Researcher: An isoleucine sits on a helix amid mostly charged and polar neighbours at this site on the target, a putative 4-hydroxy-4-methyl-2-oxoglutarate aldolase.

The target sequence is: MWKTTDLCDEFENELQICRQPFRSFGKKEQFHGKIATVKVKDDNVLVKEGLQTLPEGTVLVVDGGASTNCALLGDNLAAIAEERKLAGIIVNGYVRDSSELKNINIGILALGTMPNRSVKEGKGERNISLQFGQVEWKPDEYVYVDEDGVIISDKSLHR

The starting minibinder, 80 residues long, is: GREQLREVLRMVREGGVRAMVRAFTRLQRLYEEGPDVTADHVAEFIAALERRGLYGDDDFRELLEDAKAYRREVARRAAQ

Predicted starting complex, target first:
Amino acid sequence: MWKTTDLCDEFENELQICRQPFRSFGKKEQFHGKIATVKVKDDNVLVKEGLQTLPEGTVLVVDGGASTNCALLGDNLAAIAEERKLAGIIVNGYVRDSSELKNINIGILALGTMPNRSVKEGKGERNISLQFGQVEWKPDEYVYVDEDGVIISDKSLHR
Amino acid sequence: GREQLREVLRMVREGGVRAMVRAFTRLQRLYEEGPDVTADHVAEFIAALERRGLYGDDDFRELLEDAKAYRREVARRAAQ
């Protein structure tokens, strides 16, 4: 079983280390997968679209700009991700339904909780490079998450 | 297949709104993975939701509208 600490020791010059102070909300505290991206502002329509269409094993990375105006993800969207067998969701922003999220068997990282819903106007953009946490998140690269951190590589680091 | 569709409908009959969301997601996957799901099957799913009638729940109403939009999309693709 891989650990982010071991991957950093082995691949130090070949990976990025995310500096965002995430909290773990899902049942899985360790997860990895191929990155898909979405950028939104207080609007989770494109987040839902991604969760409904991405391949199994994907980690959807959501840049909500760290906005505290609303939650971008709740138990219903996370249930969609689990049913479609995504590996996880990483939210630069906030979630709700935190007690229910702990029963959903995927990785879920976010900055914290916010109880109110997003708007539903469909604004945002999918499949672009994102910049947060002092790293770049590119579609089709790889992310590894455990309780010690979040690392990104342009190639799969384990088997 | 018919067994998987029956399970989807059972989830709607017997579950809460989260189970209904999972059922809809599974229905969409069945459509994507094979030829067995048609617009009529999506209509049957919608009818099952409507029999539960949880119109006071915002998540239920959103699910119902999503399912109706999906039926239109499936029908549109079949007509091409």
């Amino acid at each position: 079983m891989w650990k982010t600490t071991d991957l950093c020791d082995e691949f130090e010059n070949e990976l990025q280390i995310c500096r965002q102070p995430f909290r773990s909300f899902g049942k899985k505290e360790q997860f990895h997968g191929k990155i898909a991206t979405v950028k939104v502002k207080d609007d989770n329509v494109l987040v839902k679209e991604g969760l409904q269409t991405l391949p199994e094993g994907t980690v959807l990375v959501v840049d909500g700009g760290a906005s505290t105006n609303c939650a971008l993800l709740g138990d219903n969207l996370a249930a969609i991700a689990e049913e479609r067998k995504l590996a996880g969701i990483i939210v630069n922003g906030y979630v709700r339904d935190s007690s229910e999220l702990k029963n959903i068997n995927i990785g879920i990282l976010a900055l914290g909780t916010m109880p109110n819903r997003s708007v539903k106007e469909g604004k945002g953009e999918r499949n672009i490079s994102l910049q947060f946490g002092q790293v770049e998140w590119k579609p089709d690269e790889y992310v590894y998450v455990d309780e010690d951190g979040v690392i990104i590589s342009d190639k799969s680091l384990h088997r | 297949g018919r067994e998987q569709l029956r399970e989807v409908l059972r989830m709607v009959r017997e579950g809460g709104v989260r189970a209904m969301v999972r059922a809809f997601t599974r229905l969409q996957r069945l459509y994507e993975e094979g030829p067995d799901v048609t617009a009529d099957h999506v209509a049957e799913f919608i009818a099952a939701l409507e029999r539960r009638g949880l119109y006071g729940d915002d998540d239920f109403r959103e699910l119902l509208e999503d399912a109706k939009a999906y039926r239109r999309e499936v029908a549109r693709r079949a007509a091409q």

How do they meet?

Modeller: The binder's second helix lies across that isoleucine, Ile80, and target Asn76, Ala79, Glu83 and Arg84. Its fourth helix presents acidic side chains to target Lys48, on a helix, and Arg117 and Lys120, in loops. All structures and binding changes here are computed from predicted interfaces, not measured.

Researcher: The starting binder is our incumbent. What is the expected affinity change with phenylalanine in place of its Val21 and tryptophan in place of its Asp59?

Modeller: A large decrease. Val21 rests against target Asn76 and Ile80, while Asp59 hydrogen-bonds to Asn76 and forms a salt bridge with target Arg117. The mutant has no reliable predicted pose. Crowding and lost charge pairing are both plausible causes.

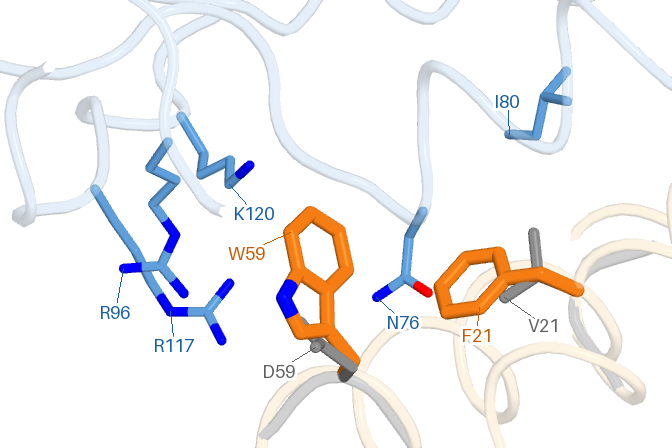
Binder Phe21 and Trp59 overlaid on the incumbent's pose near target Asn76, Ile80 and Arg117, with old side chains gray, new ones orange and target residues blue. Throughout, dashed lines are the polar contacts of just the one model drawn; some don't hold up in repeat predictions, and the text doesn't count them.

Researcher: Lysine in place of Asp59 and arginine in place of Glu62: good idea or bad for binding?

Modeller: Bad; predicted binding drops steeply. These fourth-helix acids pair with target Arg117, Lys48 and Lys120. The new contacts are uncertain, but reversing both charges probably turns attraction into repulsion.

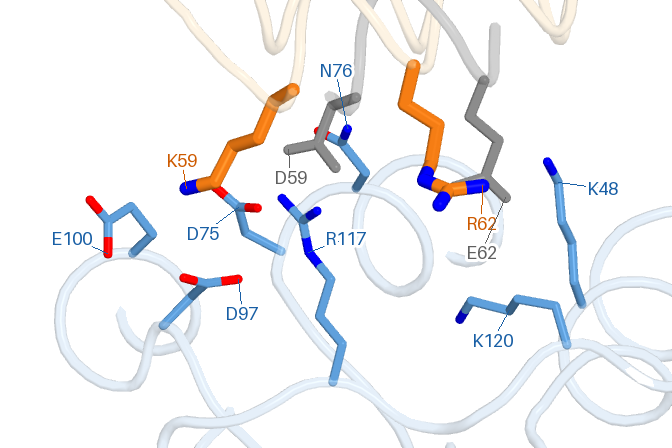
Binder Lys59 and Arg62, with target Lys48, Arg117 and Lys120.

Researcher: How does binding shift, if at all, with tyrosine in place of Asp66?

Modeller: It shifts downward in the prediction. Asp66, further along the fourth helix, forms a salt bridge with target Lys48. Tyrosine cannot be placed confidently, and its lack of charge likely explains the loss.

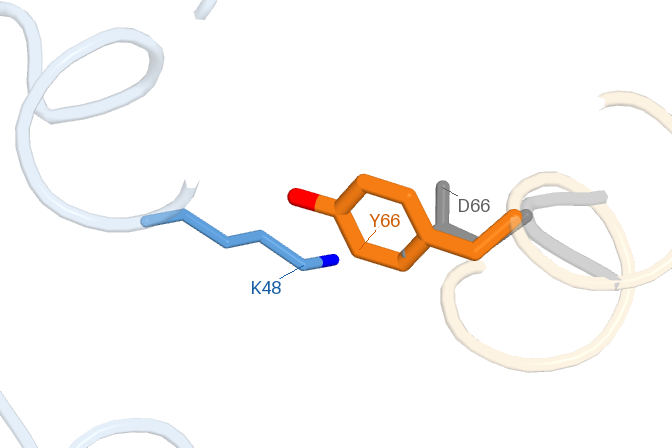
Binder Tyr66 overlaid on the incumbent's pose, with target Lys48.

Researcher: Does the mutant with arginine in place of Glu62 and valine in place of Asp66 bind less well than the incumbent?

Modeller: Yes, it is predicted to bind far less well. Target Lys48 loses both acidic partners, and target Lys120 loses Glu62. No dependable pose emerges, but arginine may repel those lysines, and valine offers them no charge.

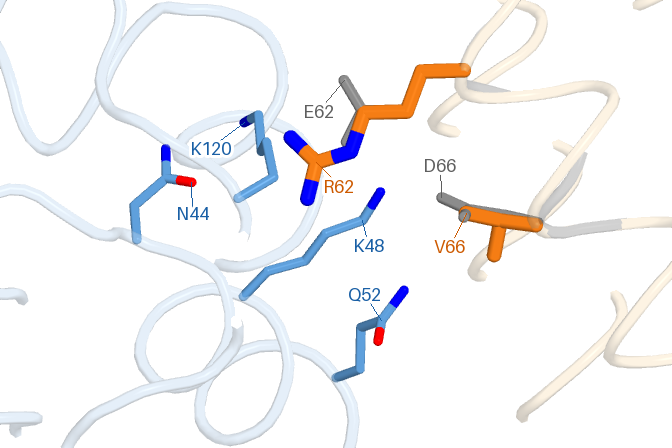
Binder Arg62 and Val66 overlaid on the incumbent's pose, with target Lys48 and Lys120.

Researcher: I need a binder at least as good as the incumbent. Does tyrosine in place of Glu32 clear that bar?

Modeller: No, its predicted binding falls short. Glu32, on the second helix, pairs with target Arg84, and tyrosine's contacts are unresolved. Removing an acid beside that arginine may matter, as may adding a bulky ring.

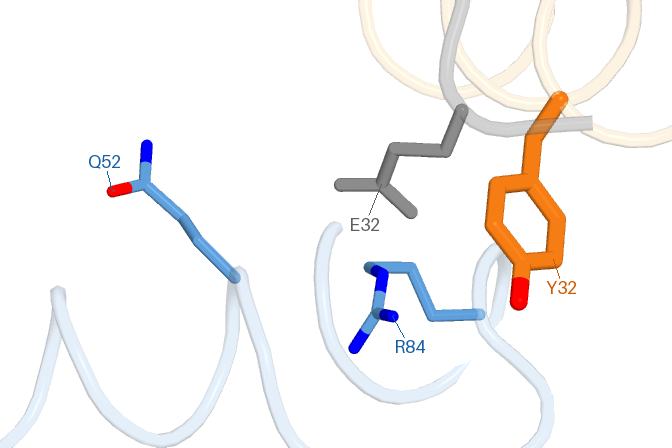
Binder Tyr32, with target Gln52 and Arg84.

Researcher: What affinity change is expected with asparagine in place of Arg22 and aspartate in place of Arg29?

Modeller: A large decrease. From the second helix, Arg22 touches target Ala79 and pairs with target Glu82. Arg29 pairs with target Glu56, hydrogen-bonds to the target's Glu83 backbone and leans on its Arg84. With no trustworthy mutant pose, I cannot divide the blame.

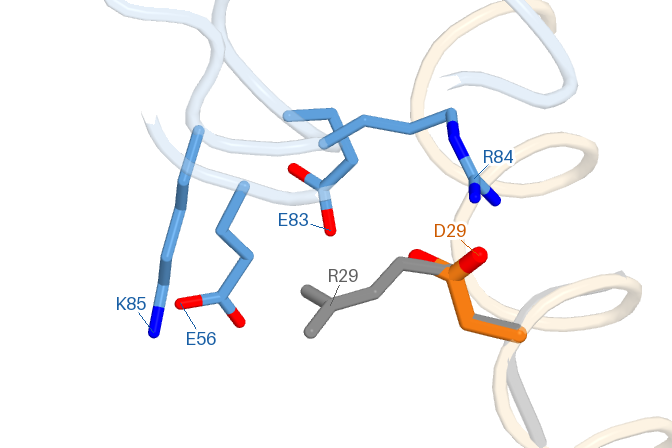
Binder Asp29 overlaid on the incumbent's pose, with target Glu56, Glu83, Arg84 and Lys85.

Researcher: Is aspartate in place of His41 a good or bad idea?

Modeller: Neither, really. Predicted binding holds about steady, and the incumbent stays. Neither residue at this third-helix position keeps contact with the target. Elsewhere, binder Arg18 gains contact with target Asp75 and Glu100, while the salt bridges from binder Arg29 to target Glu56 and binder Glu32 to target Arg84 disappear.

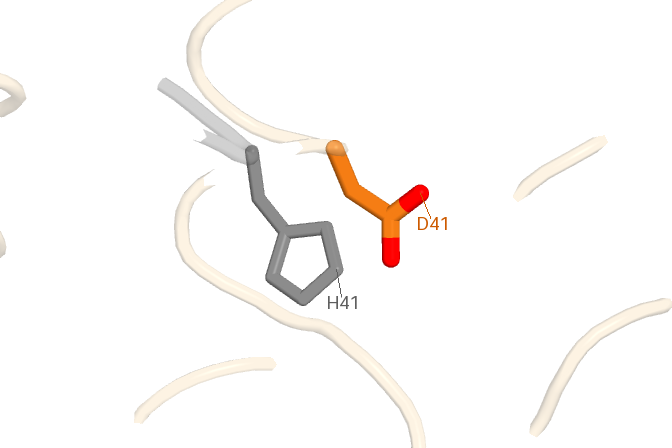
Binder Asp41, with no target residue near enough to draw.

Researcher: Which way does binding shift with only asparagine in place of Arg22?

Modeller: Sharply downward, as modelled. Asparagine cannot reproduce arginine's salt bridge to target Glu82, and it is also a poor helix former. The mutant's placement is uncertain, so the contacts cannot settle the cause.

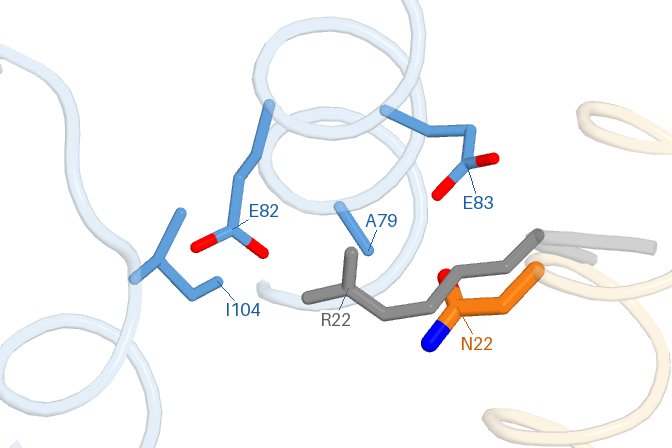
Binder Asn22, with target Ala79, Glu82 and Glu83.

Researcher: Does aspartate in place of Val21 weaken binding?

Modeller: Yes, greatly, in the prediction. Valine supplies a nonpolar surface against target Ile80. The mutant finds no convincing pose, perhaps because pressing a charge against isoleucine strips away water without compensation.

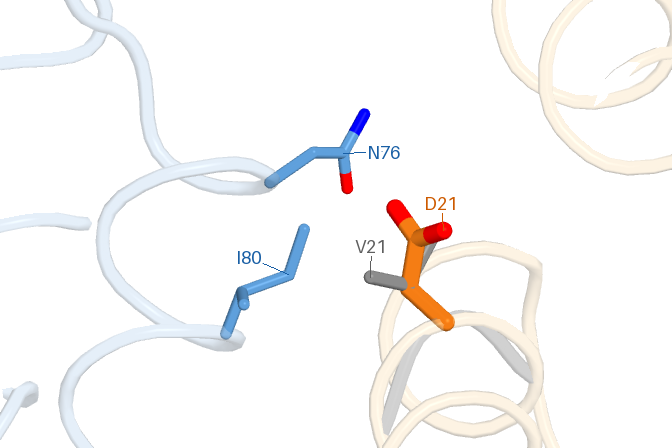
Binder Asp21 overlaid on the incumbent's pose, with target Asn76 and Ile80.

Researcher: Does threonine in place of Val21, with glutamate in place of Asp58, at least match the incumbent?

Modeller: Yes, and it surpasses it in predicted binding, becoming the incumbent. Threonine, shaped like valine, keeps the packing against target Asn76 and Ile80 and adds a hydrogen bond to Asn76. On the fourth helix, Asp58 only grazes target Arg117, whereas the longer glutamate lies against it and forms a salt bridge. Either mutation could supply the gain, which comes although binder Arg29 and Glu32 lose their bridges to target Glu56 and Arg84.

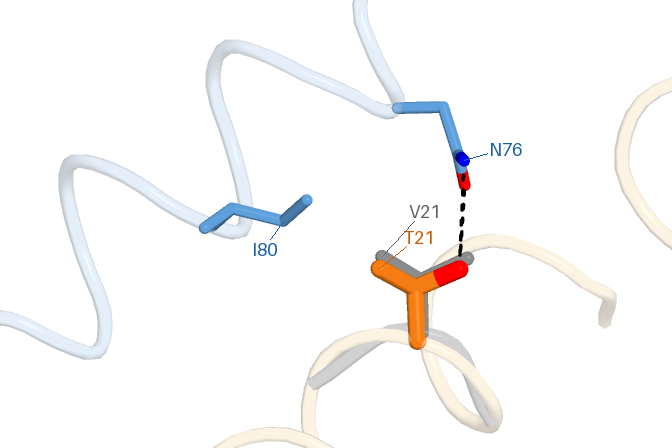
Binder Thr21, with target Asn76 and Ile80.

Researcher: What is the expected change with alanine in place of Thr21 and proline in place of Arg22?

Modeller: A large decrease in affinity. Alanine lacks threonine's hydroxyl for target Asn76 and offers less surface to target Ile80. Proline removes the charge facing target Glu82 and may distort the second helix, though there is no reliable structure to confirm that.

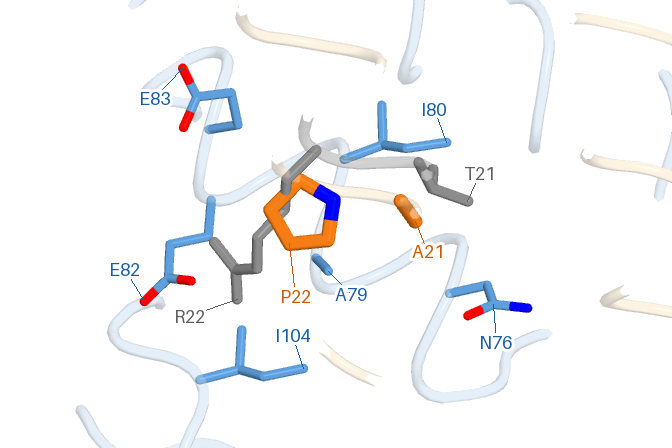
Binder Ala21 and Pro22, with target Asn76, Ala79, Ile80 and Glu82.

Researcher: Alanine in place of Arg22: good idea or bad?

Modeller: Good; predicted affinity rises, and this becomes the incumbent. Alanine gives up target Ala79 and Glu82 and just brushes target Glu83, while binder Arg29 gains a salt bridge to Glu83 and packing against target Arg84. The Glu82 bridge therefore looks dispensable. Alanine's preference for helices may separate it from asparagine and proline, although the accompanying sequences differ.

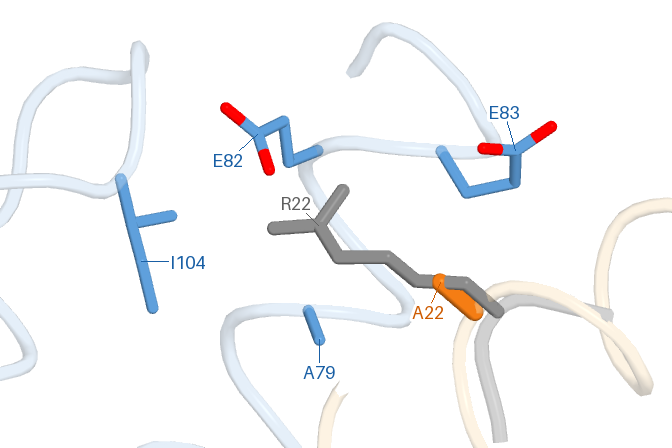
Binder Ala22, with target Ala79, Glu82 and Glu83.

Researcher: How does binding shift with leucine in place of Val17 and tyrosine in place of Glu32?

Modeller: Far downward, by the prediction. Val17, on the second helix, scarcely reaches target Asn76, and Glu32 again pairs with target Arg84 in this incumbent. The mutant's contacts are unclear. Tyrosine alone is unfavorable in the starting binder, so leucine need not be responsible.

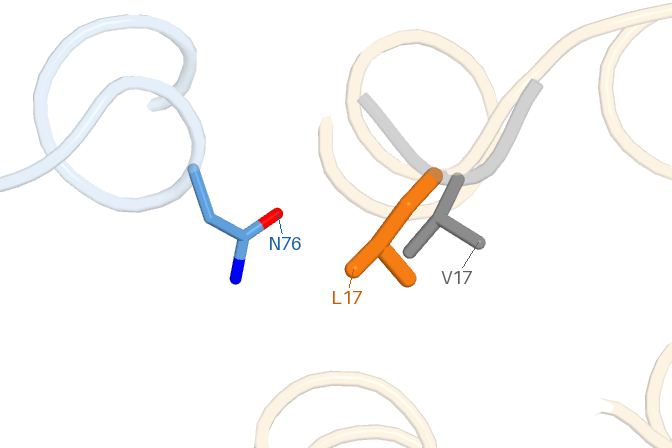
Binder Leu17, with target Asn76.

Researcher: With leucine in place of Thr25 and glutamate in place of Asp66, does the mutant bind less well?

Modeller: Yes, far less well, as computed. Thr25, on the second helix, touches target Ile80, Glu83 and Arg84; leucine keeps Ile80 and Glu83. Glu66 retains the bridge to target Lys48. Binder Arg18 gains contact with target Ile104, but binder Arg29 loses its hold on the target's Glu83 backbone and Arg84. Leucine's bulk may displace the helix, though its effect is not isolated.

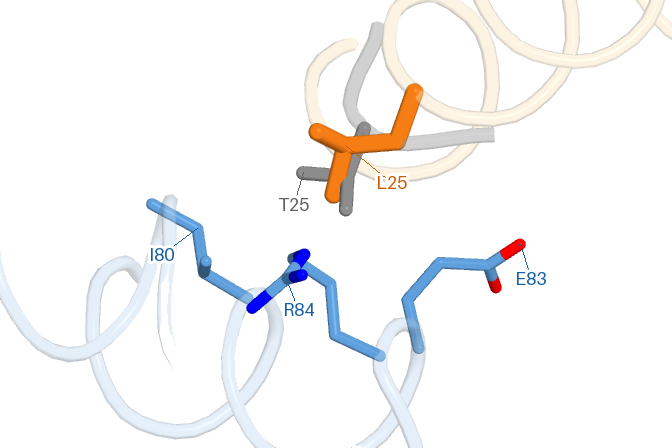
Binder Leu25, with target Ile80, Glu83 and Arg84.

Researcher: Does threonine in place of Val17, with leucine in place of Asp59, meet the incumbent's standard?

Modeller: No, predicted binding falls far short. Val17 is peripheral, whereas Asp59, although near the negative target Asp75, touches target Asn76 and pairs with target Arg117. Losing that acid seems the likelier cause, but the pose is unresolved and no mutant changes Asp59 alone.

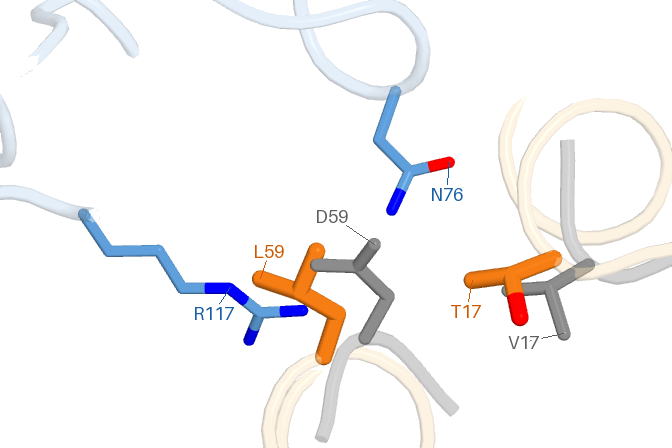
Binder Thr17 and Leu59, with target Asn76 and Arg117.

Researcher: What is the expected affinity change with alanine in place of Thr25 and leucine in place of Arg29?

Modeller: An increase, and both mutations are kept. Ala25 still fits against target Ile80 and Glu83. Leu29 gives up arginine's bonds to Glu83 but stays against target Arg84, without putting a positive charge near target Lys85. Reduced repulsion and a steadier helix may both contribute.

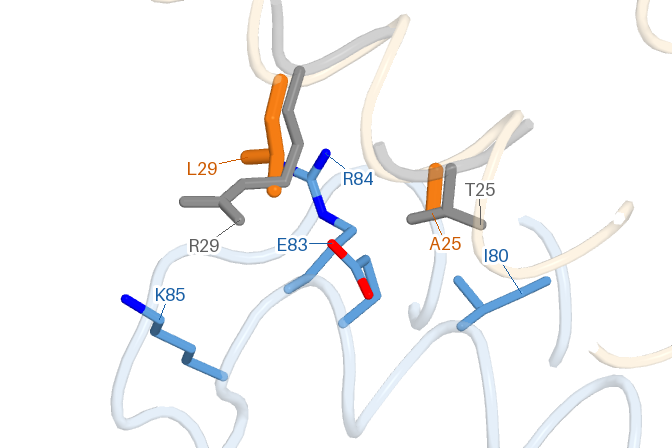
Binder Ala25 and Leu29, with target Ile80, Glu83, Arg84 and Lys85.

Researcher: Which design ranks highest overall?

Modeller: That one, carrying Thr21, Ala22, Ala25, Leu29 and Glu58. It is predicted to bind far better than the start, with a confidently modelled interface.

Its sequence is: GREQLREVLRMVREGGVRAMTAAFARLQLLYEEGPDVTADHVAEFIAALERRGLYGDEDFRELLEDAKAYRREVARRAAQ

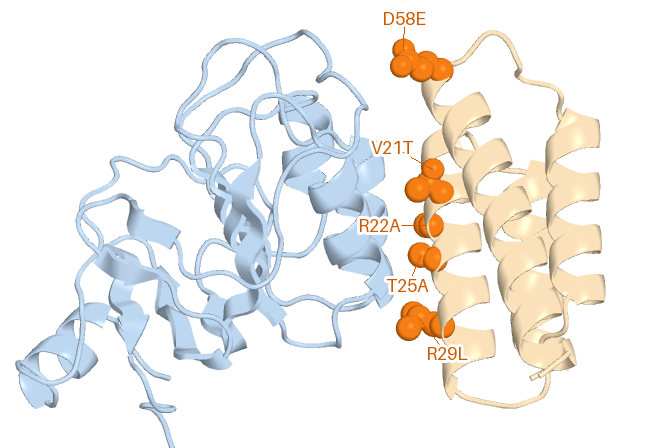
The final complex, with the target pale blue, the binder pale orange and side chains differing from the start as orange spheres.

Researcher: What does this target want from a binder?

Modeller: On the binder's fourth helix, the predictions favor acids: Glu58 and Asp59 for target Arg117, Glu62 for target Lys48 and Lys120, and Asp66 for Lys48. Asp59 also hydrogen-bonds to target Asn76.

On the second helix, they favor compact Thr21 and Ala25 against target Ile80, though threonine's hydrogen bond is absent from the final model. Helix-friendly Ala22 sits alongside, and uncharged Leu29 meets target Arg84. Around these, binder Arg18, Arg26 and Glu32 pair with target Asp75, Glu83 and Arg84, respectively.

They disfavor removing or reversing the fourth helix's interface charges, as well as aspartate at binder position 21, asparagine at 22 and tyrosine at 32. Proline at 22 and bulky side chains at 21 or 25 also look best avoided, though that evidence comes only from paired mutations.